# Reading a nanobody interface with a mitomycin resistance protein

The starting design is a nanobody modelled against a bacterial mitomycin resistance protein.

Target sequence: MNPAKVDRARLHRLEDLPNIGKACAADLRLIGITTPAQLTGRDPYELYDLLCVATATRQDPCMIDVFVSIVRFMDGGPSQPWWAYTAERKARQAAQRQPSAR

Starting nanobody: QVQLVESGGGSVQAGGSLRLSCAASGYTDSIQIMGWFRQAPGKEREGVAALLKRSGIAYYADSVKGRFTVSLDNAKNTVYLQMNSLKPEDTALYYCAAGGPNIGPLLDPRYYDYWGQGTQVTVSA

The two are predicted to dock like this:
């Protein structure tokens, strides 16, 4: 759902969460998250790793930002677009060296 | 750079067990995934298992599920492959591999940046 339209009093389905459409809701179900309440106290980086294993594929890192947005929302934080968390993730990743990929 | 050194290979009878080790050294903070691959004579290299370093969550090829377990000792930067209920079909040269933040299949060797020299596992009937 568009983060600006999220209503905390009406969290019945995964798609009622900020940044969650049908595809993201299906991904959450793959890793055993079927209700918004199951996100409380979860580690969004662990959810990302579970998704990678469930799909046998290393996923786009923007999925971490989506998972941060919904976990923090369920932990009492504001409804925010997923890209509000990109800088935090990139700062955490800055301690990692990458070989030249090209 | 990252260096990987495998150990623990050898010969066992079918039904036996072996534990492989892979010690990582160098700039290991960039590693996000560790993998085990194997190559039998006349066959292509295949993925055996992968471990996501941050969480320790593992993924296994169907041919080894329930028999092999991968684990990580973060303090030693060492990944292990515990191989139980070994079969003659498990005979291969086993490679440790490591990768950074590349998007792609967990058991695809093209997405791993660093490779060990390999350790031989031989399982006799």
């Amino acid at each position: 759902m568009n983060p600006a339209k999220v209503d905390r009093a009406r969290l019945h389905r995964l798609e009622d969460l900020p940044n969650i459409g049908k595809a993201c809701a299906a991904d959450l179900r793959l890793i055993g998250i079927t209700t918004p309440a199951q996100l409380t106290g979860r580690d969004p980086y662990e959810l990302y790793d579970l998704l990678c294993v469930a799909t046998a594929t290393r996923q786009d890192p923007c999925m971490i930002d989506v998972f941060v947005s919904i976990v923090r929302f369920m932990d009492g934080g504001p409804s925010q677009p997923w890209w509000a968390y990109t800088a935090e993730r990139k700062a955490r990743q800055a301690a990692q060296r990458q070989p030249s990929a090209r | 750079q990252v260096q990987l050194v495998e150990s623990g290979g050898g010969s066992v009878q079918a039904g036996g067990s072996l534990r492989l080790s892979c010690a990582a050294s160098g700039y290991t903070d960039s590693i996000q995934i560790m993998g085990w691959f194997r190559q039998a004579p006349g066959k292509e290299r295949e993925g055996v298992a992968a471990l996501l370093k941050r969480s320790g969550i593992a993924y296994y090829a169907d041919s080894v599920k329930g028999r092999f377990t991968v684990s990580l000792d973060n303090a030693k930067n060492t990944v292990y492959l515990q191989m139980n209920s070994l079969k003659p079909e498990d005979t291969a040269l086993y490679y440790c591999a490591a990768g950074g933040p590349n998007i792609g299949p967990l058991l695809d060797p093209r997405y791993y940046d660093y490779w060990g020299q390999g350790t031989q596992v031989t399982v006799s009937a």

Residues are numbered sequentially along each chain, not by an antibody scheme. All structures here are computer models, and all binding effects are predicted by scoring them, not measured.

The nanobody's CDR2 rests on a target helix. Its R54 packs against target Y45 and forms a salt bridge with target D49, which binder L52, S55 and I57 also touch. Binder I57 reaches target L50 and V53, while binder Y59 covers target V53 and A56.

CDR3 follows the target loop beyond the helix. Binder G100, N102 and G104 make backbone hydrogen bonds to target R58, I103 lies against target Q59 to P61, and L106 spans target V53 and A56 to R58. From CDR1, I33 also leans on target R58.

Each round mutates the running best, initially this design, and is compared with it.

## Round 1: G100->N

G100->N ranks lower and is dropped. The glycine in CDR3 makes a backbone hydrogen bond to target R58, whereas asparagine finds no lasting contact. Binder R54 gains a bond to the target Y45 backbone, but I57 and I103 lose some packing. Adding a side chain may disturb the loop's shape.

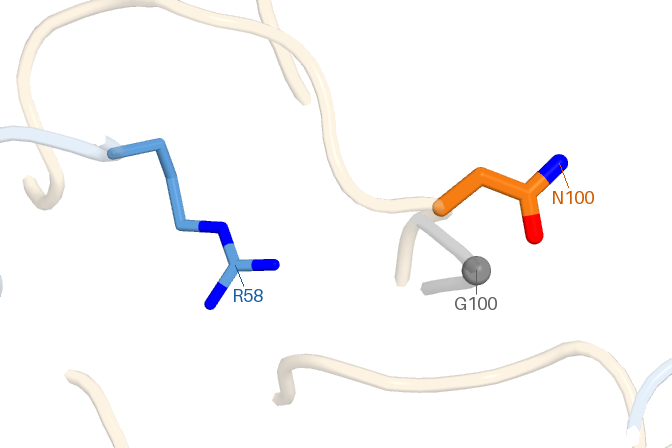
G100->N beside target R58, with the old side chain gray, the new one orange and the target's residues blue. The close-ups each come from a single predicted structure, whose polar contacts are dashed; the text goes by what most predictions agree on, which may be fewer bonds.

## Round 2: S30->Y + N102->D

S30->Y + N102->D is predicted to be harmful. In CDR1, serine grazes target R97 and tyrosine makes no stable contact. In CDR3, aspartate might seem a natural partner for target R58, yet it only brushes it, and the backbone hydrogen bond is gone. Either mutation could be responsible.

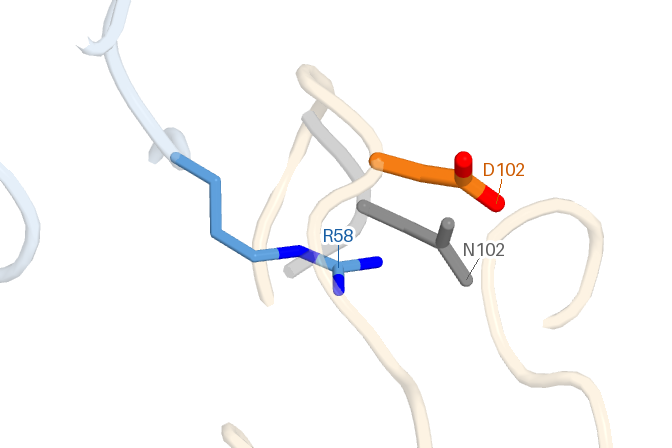
N102->D beside target R58.

## Round 3: G104->N

G104->N is far inferior by the score. Both residues make the same backbone-to-backbone hydrogen bond with target R58, so the contacts do not explain the drop. Glycine may allow a backbone shape or close approach that suits asparagine poorly.

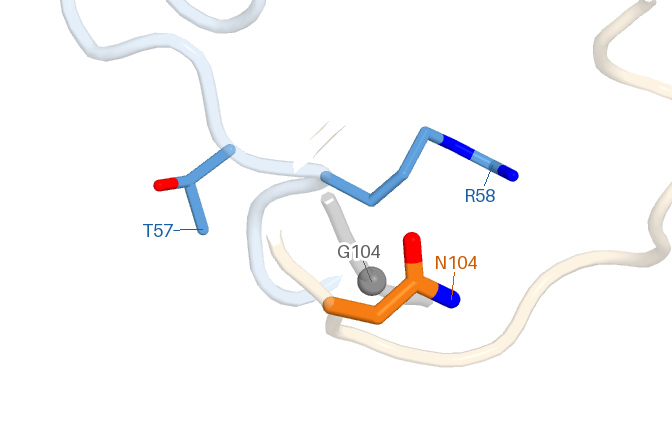
G104->N with target T57 and R58.

## Round 4: D29->N + G104->N

D29->N + G104->N also ranks much lower. Binder D29 originally skims target Q96 and G104 bonds to target R58, but the variant cannot be placed reliably. G104->N is already costly alone, and removing the CDR1 charge does not rescue it.

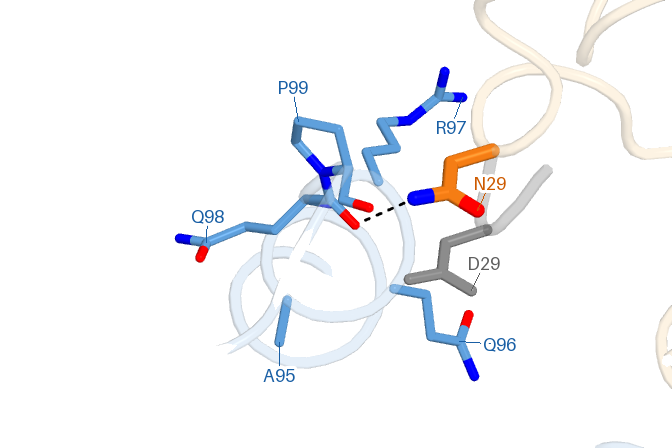
D29->N near target A95 to P99.

## Round 5: Q32->L + G100->Q

Q32->L + G100->Q is predicted to be damaging. Binder position 32 loses its faint contact with target R58, position 100 loses its bond to that residue, and I103 slips off target Q59. The resemblance to round 1 casts suspicion on replacing the glycine, though the leucine may contribute.

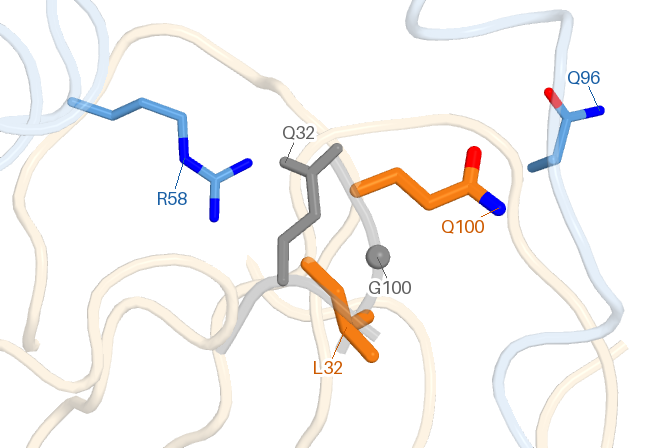
Q32->L + G100->Q with target R58 and Q96.

## Round 6: D29->S

D29->S is predicted to be harmless, with no clear gain, and is not kept. Where aspartate only skims target Q96, serine packs on target R97 and hydrogen bonds to the backbone of R97 and Q98. These contacts near the target's chain end apparently add little.

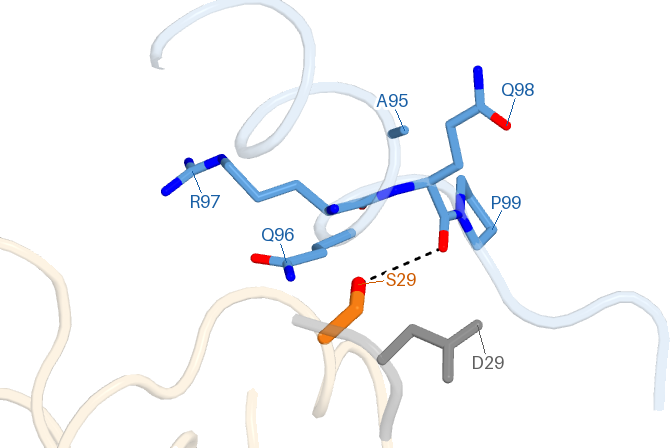
D29->S near target A95 to P99.

## Round 7: N102->W

N102->W ranks lower. Aromatic rings can stack on arginine, but this tryptophan hardly meets target R58, and the backbone hydrogen bond disappears. Round 2 loses the same bond, which suggests that it matters.

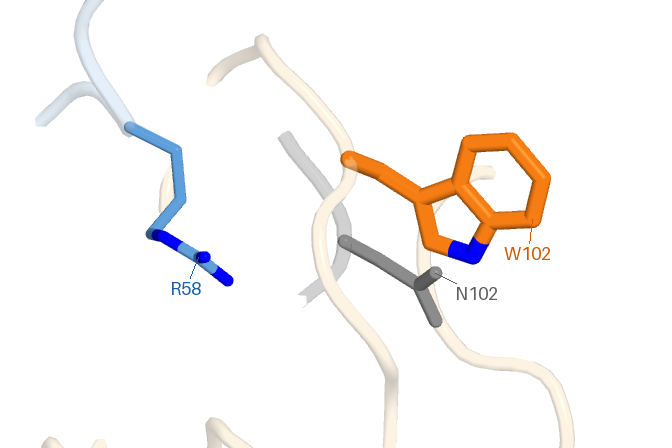
N102->W beside target R58.

## Round 8: L106->V + Y114->E

L106->V + Y114->E is predicted to be very damaging, and no dependable pose emerges. Binder L106 normally packs across target V53, A56, T57 and R58 and pairs its backbone with A56, while Y114 has no stable target contact. The shorter valine may underfill the site, though the glutamate could also unsettle CDR3.

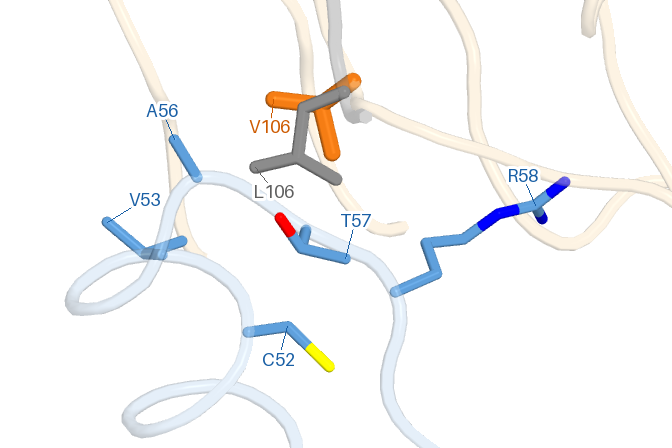
L106->V laid onto the earlier design's pose, with target C52, V53 and A56 to R58.

## Round 9: L106->G

L106->G alone ranks far lower, again without a reliable pose. Glycine removes the hydrophobic side chain that bridges the target's helix and loop, and loosens the backbone that bonds to target A56. The leucine appears to be an anchor.

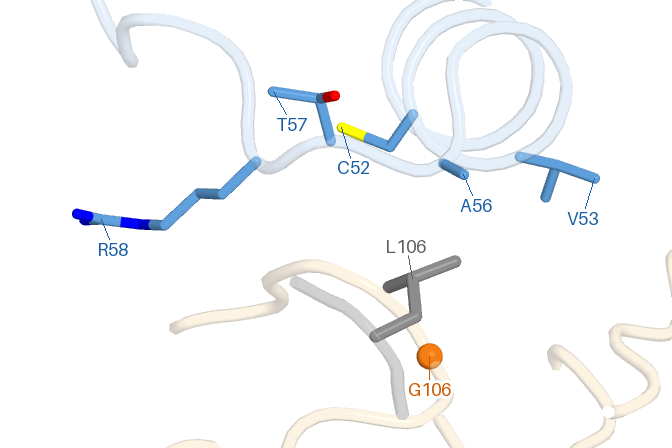
L106->G with target C52, V53 and A56 to R58.

## Round 10: L52->V + L106->F

With L52->V + L106->F, the design is greatly inferior by the score and its placement is uncertain. Valine shortens the CDR2 residue that rests on target D49, while phenylalanine enlarges the CDR3 anchor. The ring may fit poorly, but this pair cannot separate the two effects.

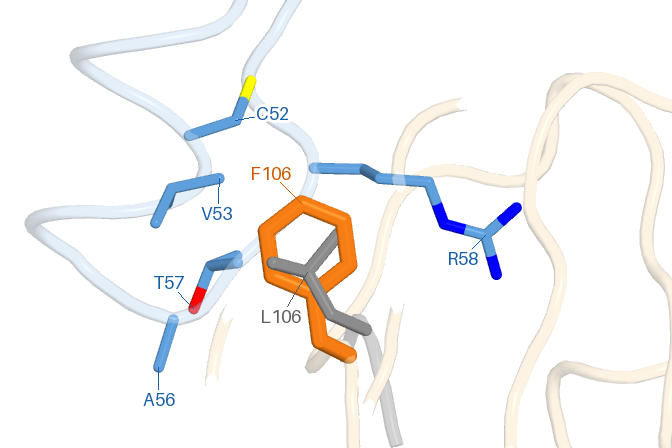
L106->F with target C52, V53 and A56 to R58.

## Round 11: I57->L + Y111->F

I57->L + Y111->F ranks higher and becomes the running best. Leucine covers the same target D49, L50 and V53 as isoleucine, with different branching. In CDR3, position 111 goes from grazing target R58 to making a backbone hydrogen bond with it, while binder L106 loses touch with target V53. A better helix fit or the new bond could explain the gain, and neither mutation is isolated.

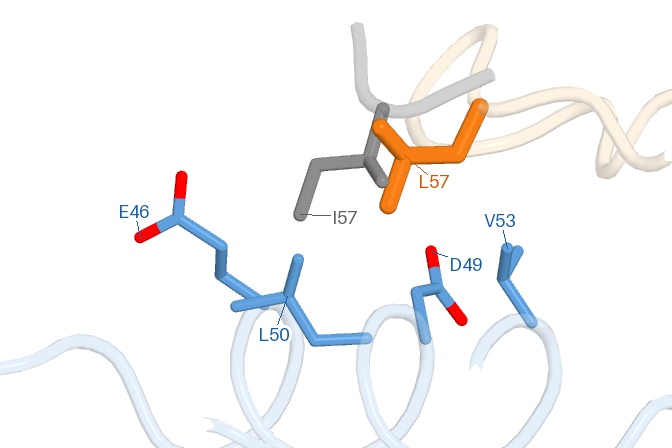
I57->L with target E46, D49, L50 and V53.

## Round 12: L52->R

L52->R is predicted to be severely harmful. Leucine packs against target D49, so a positive charge looks plausible, yet the arginine variant has no trustworthy pose. A long, charged side chain may be hard to accommodate here, especially with binder R54 already pairing with that aspartate.

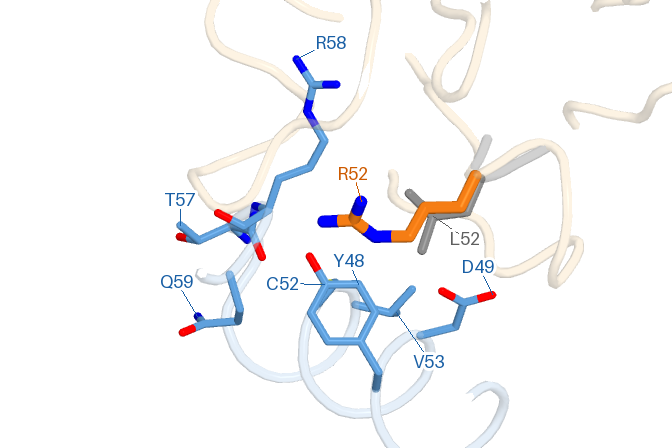
L52->R laid onto the earlier design's pose, with target residues including D49, V53 and R58.

## Round 13: L52->V

L52->V is predicted to be tolerated, leaving the running best unchanged. Valine still packs on target D49, although binder L57 loses contact with target V53. A compact nonpolar residue seems sufficient. This points to L106->F as the likelier problem in round 10, though the background now differs.

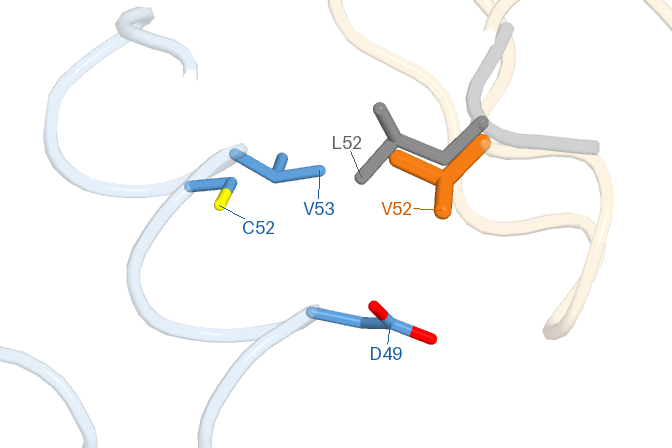
L52->V with target D49, C52 and V53.

## Round 14: Y59->F

Y59->F ranks about level and is not adopted. Both rings in CDR2 pack on target V53 and A56. These are nonpolar partners, so the tyrosine hydroxyl appears dispensable.

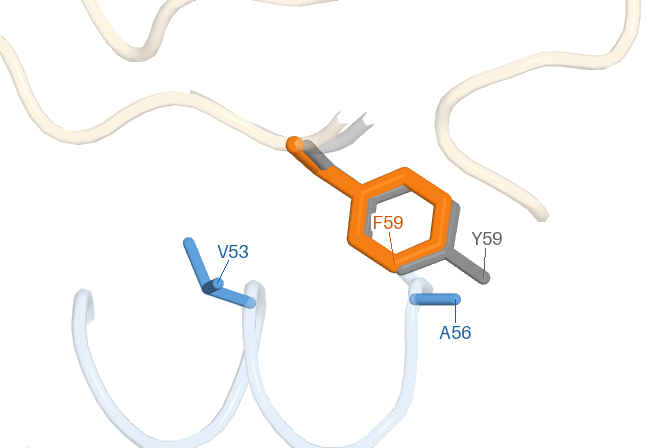
Y59->F with target V53 and A56.

## Round 15: S55->F

S55->F is predicted to be advantageous and is carried forward. Serine touches and hydrogen bonds to target D49. Phenylalanine gives up that bond but spreads across target Y45, E46 and D49, while binder I33 loses its packing on target R58. Broader coverage of the helix probably outweighs these losses, since even acidic residues have carbon atoms for a ring to rest on.

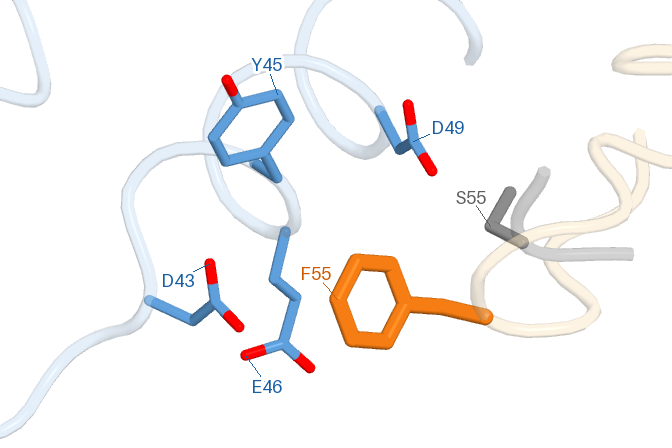
S55->F with target D43, Y45, E46 and D49.

## Round 16: G99->F

G99->F is superior by the score and joins the running best. Glycine has no lasting target contact, whereas phenylalanine packs on target R58, plausibly through the attraction between an aromatic ring and a positive charge.

The surroundings adjust too. Binder I33 returns to target R58, P101 gains a backbone hydrogen bond to it, and L52 reaches target V53. Binder Q32 and G100 lose bonds to R58, and I103 leaves target P61. The G100 bond itself is therefore not indispensable.

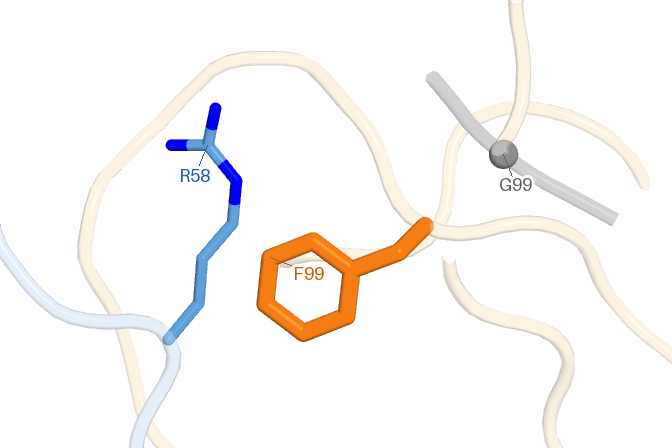
G99->F beside target R58.

## Round 17: R54->W

R54->W ranks much lower. Arginine packs on target Y45 and forms the salt bridge with target D49. Tryptophan does neither, and instead touches target A56 in a different binding pose. The charge pair probably helps hold CDR2 in position.

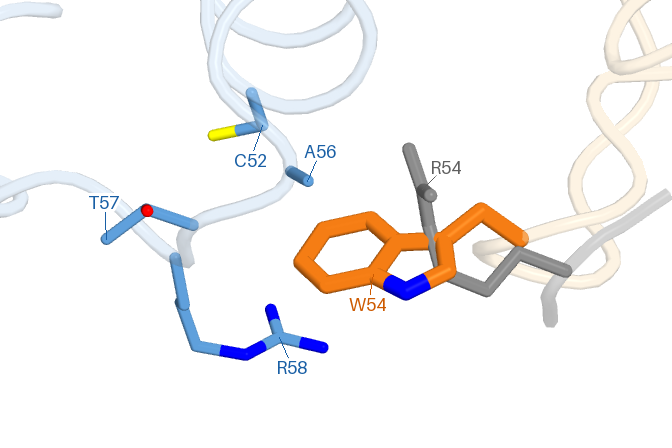
R54->W with the old binder laid onto the new pose, showing target C52 and A56 to R58.

## Round 18: L57->M + N102->Y

L57->M + N102->Y is about equal by the score and is not kept. Methionine retains leucine's packing on target D49 and L50 and adds V53. Tyrosine preserves the backbone hydrogen bond to target R58, unlike aspartate and tryptophan earlier. That bond may matter more than side-chain size at binder position 102, although the two mutations could offset each other.

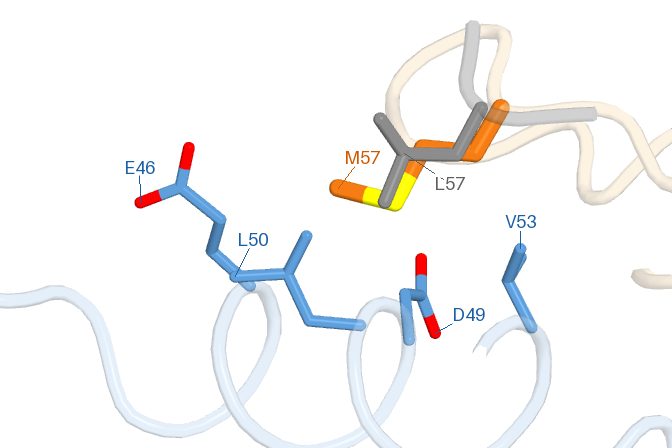
L57->M with target E46, D49, L50 and V53.

## The final design

The best design overall is the one from round 16, carrying S55->F + I57->L + G99->F + Y111->F. It ranks far higher than the start, and its interface is predicted with confidence.

Final nanobody: QVQLVESGGGSVQAGGSLRLSCAASGYTDSIQIMGWFRQAPGKEREGVAALLKRFGLAYYADSVKGRFTVSLDNAKNTVYLQMNSLKPEDTALYYCAAFGPNIGPLLDPRFYDYWGQGTQVTVSA

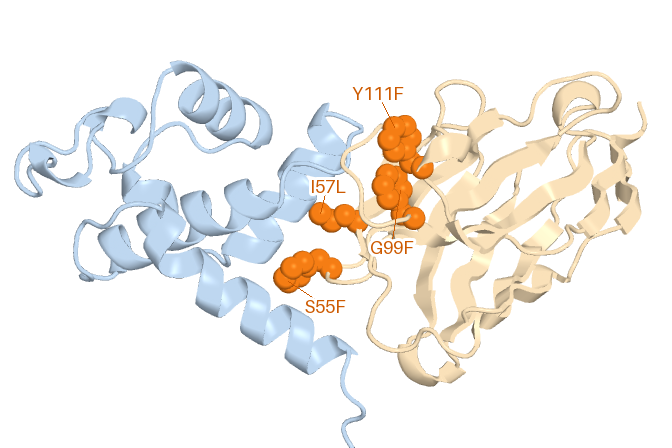
The final complex, with the target pale blue, the binder pale orange and side chains that differ from the start as orange spheres.

## What this target wants

Along the target helix, the predictions favor nonpolar packing around a salt bridge. Binder R54 supplies the charge for target D49, and phenylalanine at 55 covers target Y45 and E46 as well. Binder position 52 suits leucine or valine, 57 a hydrophobic chain such as leucine, and 59 an aromatic ring against target V53 and A56.

Along the target loop, they favor surrounding R58 with packing from binder I33 and F99 and backbone hydrogen bonds from positions 101, 102 and 104. Binder I103 covers target Q59 and D60, and L106 anchors the loop at target A56 to R58. Glycine remains the preferred residue at binder 104, and probably at 100.

The predictions argue against removing or resizing the binder's L106 side chain, trading R54 for tryptophan, putting arginine at 52, or losing the backbone bond at 102. Neither attempt to add a complementary charge pays off, and extra contacts near the target's chain end bring no predicted gain.